Scientist: The site's most distinctive residue is a lysine near the end of a helix, its long, charged side chain set among leucines. What protein is this, and what do we start with?

The target is the head-tail connector protein from Oscillibacter, possibly just one domain of it: MAELTEERRKTLLAYCRIDEEDPDVSLVPGWYAASVAYMTGAGVSIPQDGTDRRALYDLCINYMVLDKYERRNMTITGPIVAENPAFRQTLNQLKLTEPVPELGTGSGG

The starting minibinder is: NPDDLLRRYSRKELLDALRAREERYLRSGGPFPATEADFEAAVDRIEKDPELARQQVAAIERAQ

Co-folded model of the target and the binder:
Amino acid sequence: MAELTEERRKTLLAYCRIDEEDPDVSLVPGWYAASVAYMTGAGVSIPQDGTDRRALYDLCINYMVLDKYERRNMTITGPIVAENPAFRQTLNQLKLTEPVPELGTGSGG
Amino acid sequence: NPDDLLRRYSRKELLDALRAREERYLRSGGPFPATEADFEAAVDRIEKDPELARQQVAAIERAQ
Repeated sequence: MAELTEERRKTLLAYCRIDEEDPDVSLVPGWYAASVAYMTGAGVSIPQDGTDRRALYDLCINYMVLDKYERRNMTITGPIVAENPAFRQTLNQLKLTEPVPELGTGSGG
Repeated sequence: NPDDLLRRYSRKELLDALRAREERYLRSGGPFPATEADFEAAVDRIEKDPELARQQVAAIERAQ
């Protein structure tokens, strides 16, 4: 469940350096939801709260929300955050070590 | 425990398992391809972290 709690929203704003008075602050929940959907589509399920894996997952969300904020006035197709080495490496490590992997097609027997 | 599990699978076998997983991911339309450096880094982590090793060996065995 990737619901944006008030506590998580505040940490997102702090990470992205978005003031509560920013006129675009109302877009943050949508950016969060899109970022969670992106992680799901990339093969990464939301980890349990309080784990190291969840901290890395949240970092990926932070990178994506910040990217959307910084590019909010630009026409782009999809996130350009894939060019960020820290994001790329973190996402791929989560994907390649997913505890419930997509390997199930081979064991479908 | 983790050392015993890793003795059953060489580094090459771990890399090949991750490559096969990546191939299925891409075939299913996965949007974020991994590179060889990513596979190497993931195996490095698996070899160093007993909990990851246990989980990933179990996943490999379930896929077989």

Colleague: That lysine is the target's K95. Its helix continues through L96 and T97 into a loop, and another helix carrying Y38 and A42 lies nearby. The structures are all models, so every effect on binding is a prediction, not a measurement.

Scientist: The binder's R21 hydrogen-bonds to the backbone of target L96, and its Q56 to that of T97. Does R21M/Q56L make it stickier?

Colleague: No, it is predicted to be far less sticky, and the variant has no reliable placement on the target. Neither new side chain can donate a hydrogen bond, which may be why, though the swaps can't be judged separately.

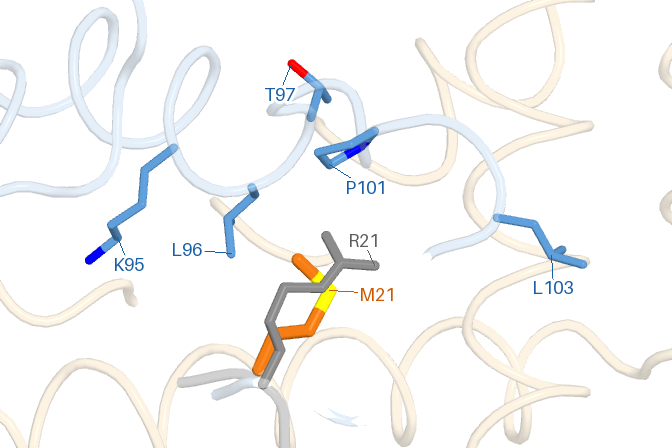
R21M near target K95, L96 and T97, with the old side chain gray, the new one orange and target residues blue. These views use one predicted model apiece and draw its polar contacts as dashes; the text follows the consensus of the predictions, so the two can differ.

Scientist: In the binder's third helix, A42 rests against target L96, while Q55 in the fourth grazes P99. Is A42N/Q55M a help, a hindrance or neither?

Colleague: A predicted hindrance, again with an uncertain binding position. A larger, polar asparagine may sit poorly against leucine, but the methionine could also contribute.

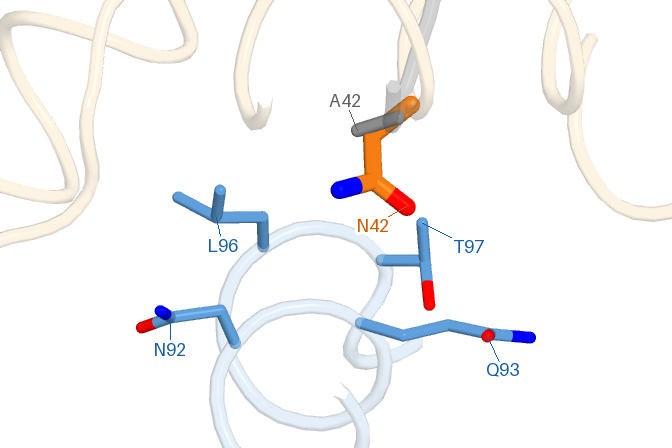
The binder's A42N beside target N92, Q93, L96 and T97.

Scientist: In the binder's loop, P31 touches target A42. F32 lies against Y38, A82, F87 and L91, its backbone bonded to K95. Is P31T/F32M likely to hurt the interaction?

Colleague: No, it should actually help, and it becomes the working design. T31 hydrogen-bonds to target Y38. M32 keeps the K95 bond and nestles against A82, F87, R88 and L91, although binder Y25 loses its bond to the backbone of target A42. A new hydroxyl and a flexible hydrophobic chain may suit this patch, with the credit undivided.

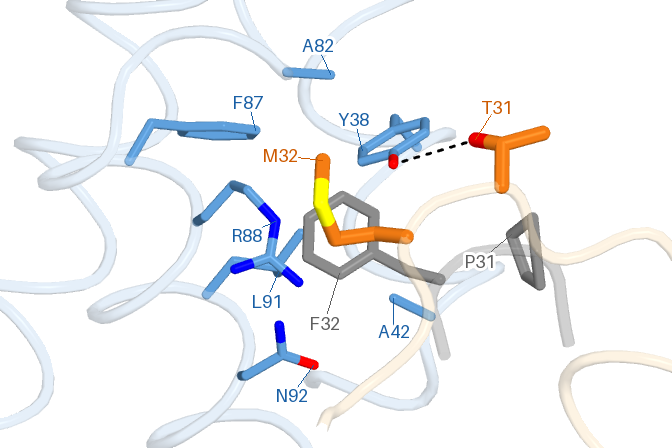
P31T/F32M among target Y38, A42, A82, F87, R88 and L91.

Scientist: Binder Q55 now lies against target P99 and V100. Does Q55R cost us anything?

Colleague: Yes, the prediction is that binding is lost to a clear degree. Arginine keeps P99 but leaves V100. Perhaps a long, charged side chain fits this nonpolar stretch less well.

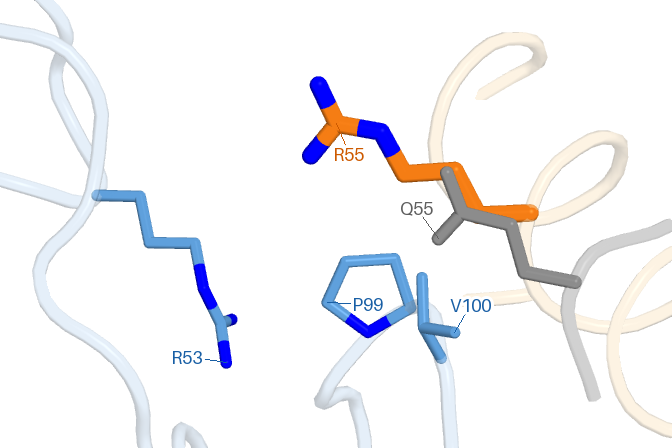
Q55R with target R53, P99 and V100.

Scientist: I60, in the binder's last helix, has no lasting contact with the target. How does I60Y compare with the working design?

Colleague: It outperforms it in predicted affinity and is carried forward. Tyrosine makes no lasting contact either. Elsewhere, binder R21 gains a bond to the K95 backbone and I46 meets T97, while Q55 eases off P99. The effect may be indirect; contacts at the swapped position don't explain it.

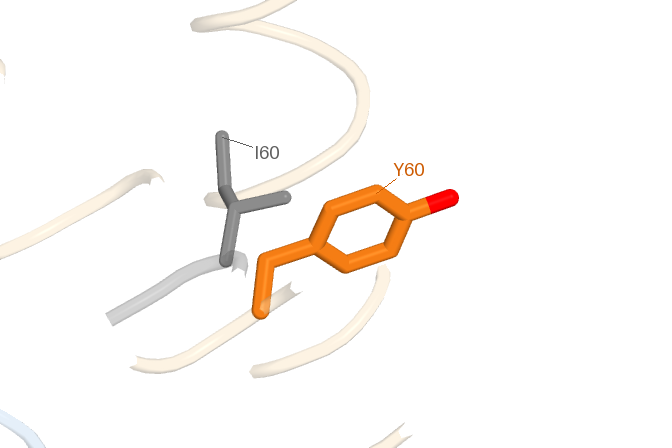
I60Y, with no target residue near enough to be drawn.

Scientist: Y25, in the binder's second helix, leans on target A42 and K95. Does Y25H make the binder stickier?

Colleague: No, much less sticky in the model. Histidine only skims target G41, A42 and G43, and no longer reaches K95. Its smaller, more polar ring probably covers this surface poorly.

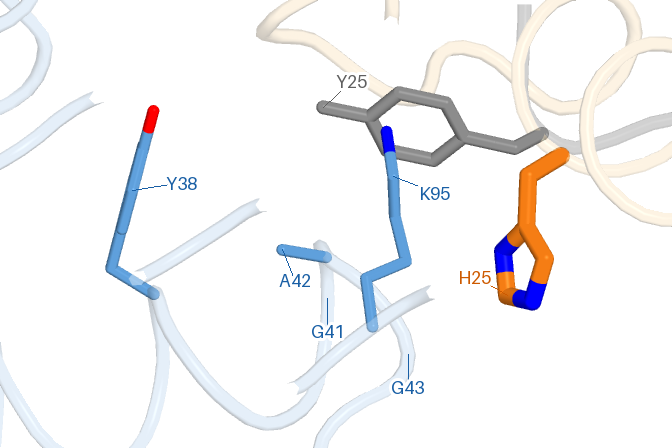
Y25H near target Y38, G41, A42, G43 and K95.

Scientist: With binder Y25 still on target A42 and K95, and Q55 just brushing P99, what is your verdict on Y25M/Q55L?

Colleague: A large predicted hindrance. L55 settles against P99, but M25 keeps only target A42. The bonds from binder R21 to the K95 backbone and from T31 to Y38 also go. As with histidine, losing K95 contact may matter, though the second swap clouds that reading.

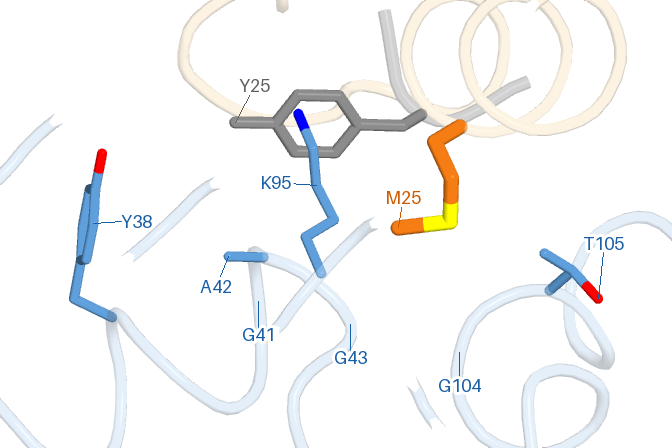
Y25M beside target Y38, G41, A42, G43 and K95.

Scientist: F39, in the binder's third helix, presses on target L96, and Q55 grazes P99. Is F39Y/Q55A likely to hurt?

Colleague: Yes, it likely hurts a great deal. Y39 still meets L96 and A55 still grazes P99, so the contacts offer no explanation. A hydroxyl in a hydrophobic spot could be costly, but that remains a guess.

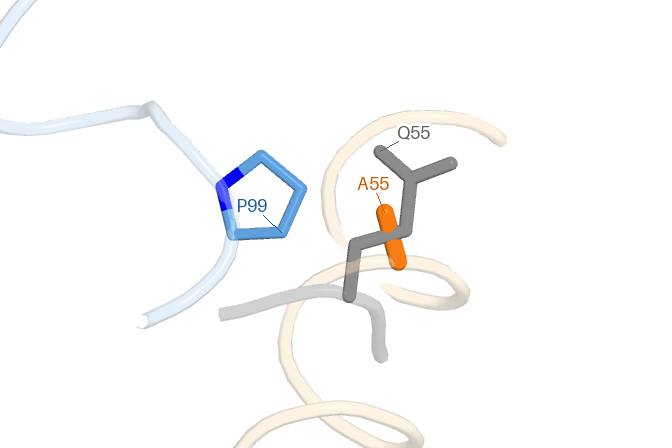
Q55A near target P99, with the old binder laid onto the new pose.

Scientist: Binder R21 bonds to the backbone of target K95 and L96. M32 lies among A82, F87, R88 and L91, its backbone bonded to K95. Does R21A/M32S cost us binding?

Colleague: Yes, a large loss is predicted, with no dependable docked arrangement. Shortening both side chains plausibly removes a polar anchor and a hydrophobic one together.

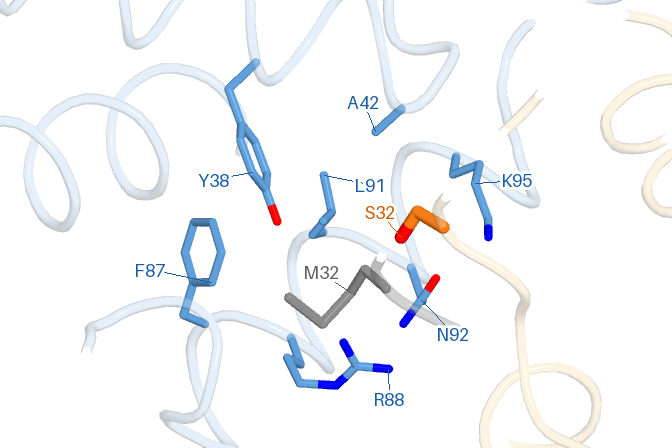
M32S among target Y38, F87, R88, L91 and K95.

Scientist: Back to binder F39, which sits on target L96. How does F39M alone compare with the working design?

Colleague: It falls far short in predicted affinity. Methionine hardly reaches L96. Binder A34 picks up L96, D38 bonds to N92 and Q55 meets P99, yet these don't compensate. Given the tyrosine variant too, the position seems to prefer a broad, wholly nonpolar ring.

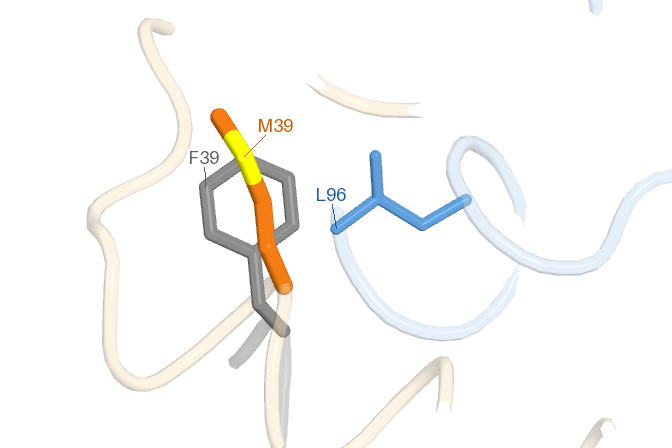
F39M next to target L96.

Scientist: Binder Y25 contacts target A42 and K95, and Q56 now bonds to the backbone of E98. Does Y25L/Q56H make the binder stickier?

Colleague: Yes, it is predicted to be stickier, and this becomes the working design. L25 touches target A42, G43 and K95, while H56 keeps the E98 bond and adds V100. Binder R21 gains a bond to the G43 backbone and contact with V100, and G30 pairs backbones with target A42, though T31 lets go of Y38. Leucine retains the K95 contact that histidine and methionine lost at 25, which may help, but either swap could drive the gain.

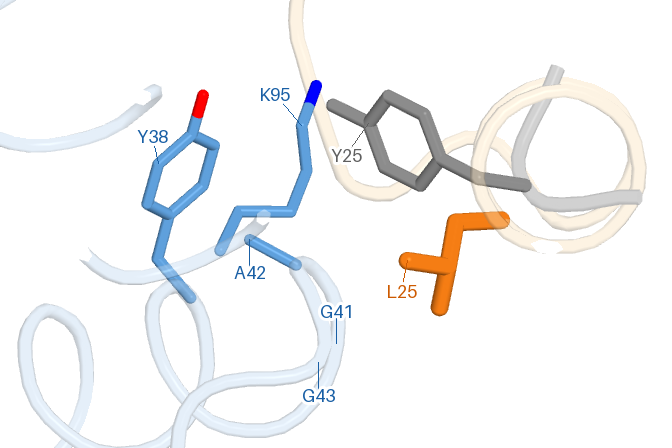
Y25L with target Y38, G41, A42, G43 and K95.

Scientist: In the binder's loop, M32 touches target A82, F87 and R88, its backbone bonded to K95, and A34 touches N92. Is M32D/A34S a help, a hindrance or neither?

Colleague: A hindrance, by the prediction. D32 forms salt bridges with R88 and K95 and a hydrogen bond to Y38, and S34 bonds to K95. But A82 and F87 are left behind, and binder L25 slips off target A42 and K95. The new polar contacts, which must compete with water, probably don't repay the lost hydrophobic fit.

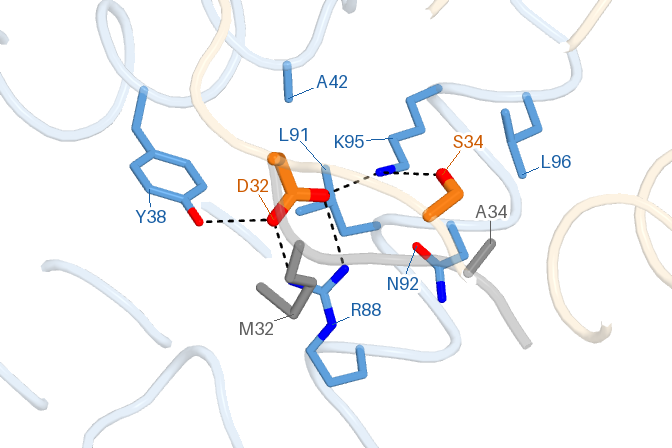
M32D/A34S near target Y38, R88, L91, N92 and K95.

Scientist: E22, in the binder's second helix, makes a salt bridge with target K95. Is E22G likely to hurt?

Colleague: Yes, it likely hurts badly. Glycine merely brushes L96, and although binder L25 gains a backbone bond to K95, R21 loses its bonds to G43 and K95. The charge pair may organize this region, and glycine may also loosen the helix.

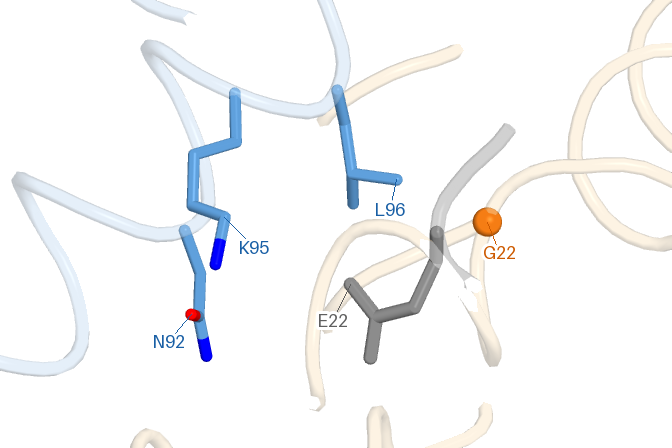
E22G beside target N92, K95 and L96.

Scientist: Binder Q55 now bonds to the backbone of target V100 and rests on V100 and P101, while A58 skims E102. Does Q55V/A58K cost us anything?

Colleague: No cost; predicted binding holds about level, and the working design stays. V55 keeps P101, and K58 finds no steady partner, even with acidic E102 nearby. Binder R21 and H56 shift from V100 to P101, so this target loop may accommodate more than one arrangement.

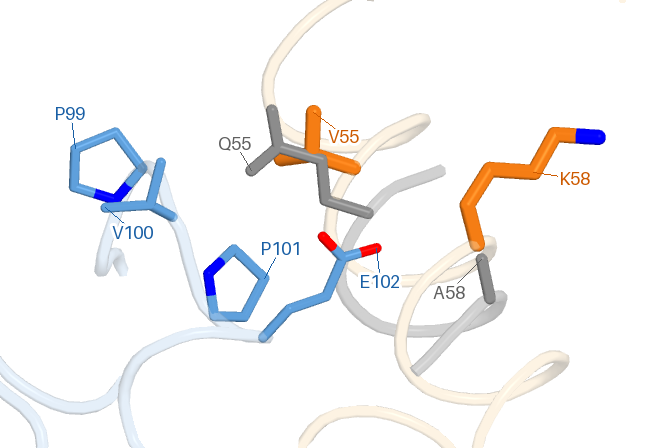
Q55V/A58K along target P99, V100, P101 and E102.

Scientist: Binder R21 bonds to the backbone of target G43 and K95 and lies along E98 and V100. L25 covers target A42, G43 and K95. How does R21A/L25A compare?

Colleague: Its predicted affinity falls far short of the working design's. Neither alanine keeps a steady contact, and binder G30 loses its bond to target A42. Methyl groups are presumably too short here. Every variant replacing R21 fares much worse, though each includes another swap.

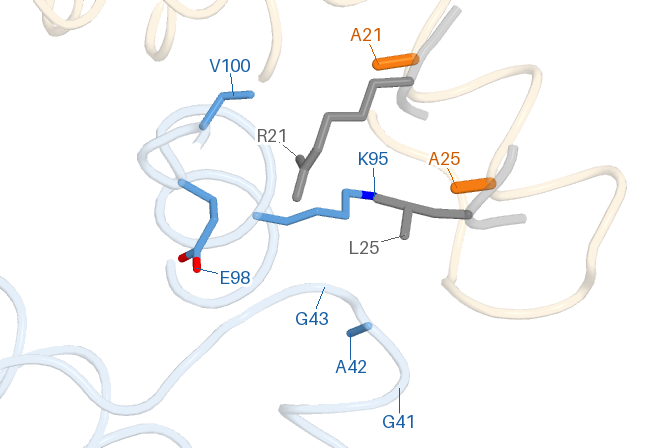
R21A/L25A near target A42, G43, K95, E98 and V100.

Scientist: R54, in the binder's last helix, forms a salt bridge with target E102. Does R54H make the binder stickier?

Colleague: No, about equally sticky in the model, so it isn't adopted. H54 has no steady contact, and binder D38's bridge to R88 disappears too. These charge pairs may be too exposed to water to contribute much.

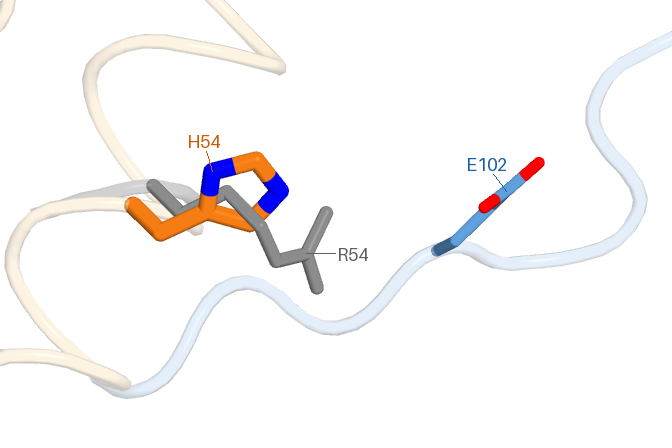
R54H near target E102.

Scientist: Which design comes out best overall?

Colleague: The one combining P31T/F32M, I60Y and Y25L/Q56H, predicted to bind far better than the start, with a confidently modelled interface. Its sequence is: NPDDLLRRYSRKELLDALRAREERLLRSGGTMPATEADFEAAVDRIEKDPELARQHVAAYERAQ

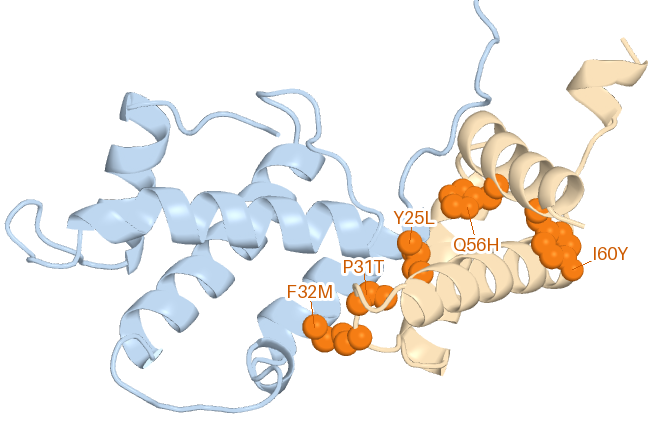
The final complex, with the target pale blue, the binder pale orange and side chains that differ from the start as orange spheres.

Scientist: So what does this target want from a binder?

Colleague: The predictions favor an interface centered on target K95 and L96. Around K95, they favor an acidic partner at binder position 22, an arginine at 21 donating hydrogen bonds to the target backbone, and a side chain at 25, such as leucine, that reaches both K95 and target A42. Against L96, they favor phenylalanine at 39 and, less certainly, a small alanine at 42.

The patch around target A82 and F87 appears to suit a hydrophobic residue at binder 32, with methionine accompanied by threonine at 31. Histidine at 56 can bond to the E98 backbone while touching V100, and tyrosine at 60 seems to help indirectly.

They disfavor shrinking the side chains at 21, 22 and 32 to stubs, histidine at 25, methionine at 39 and arginine at 55. They also warn against trading hydrophobic contact for extra salt bridges, and show little reward for chasing target E102.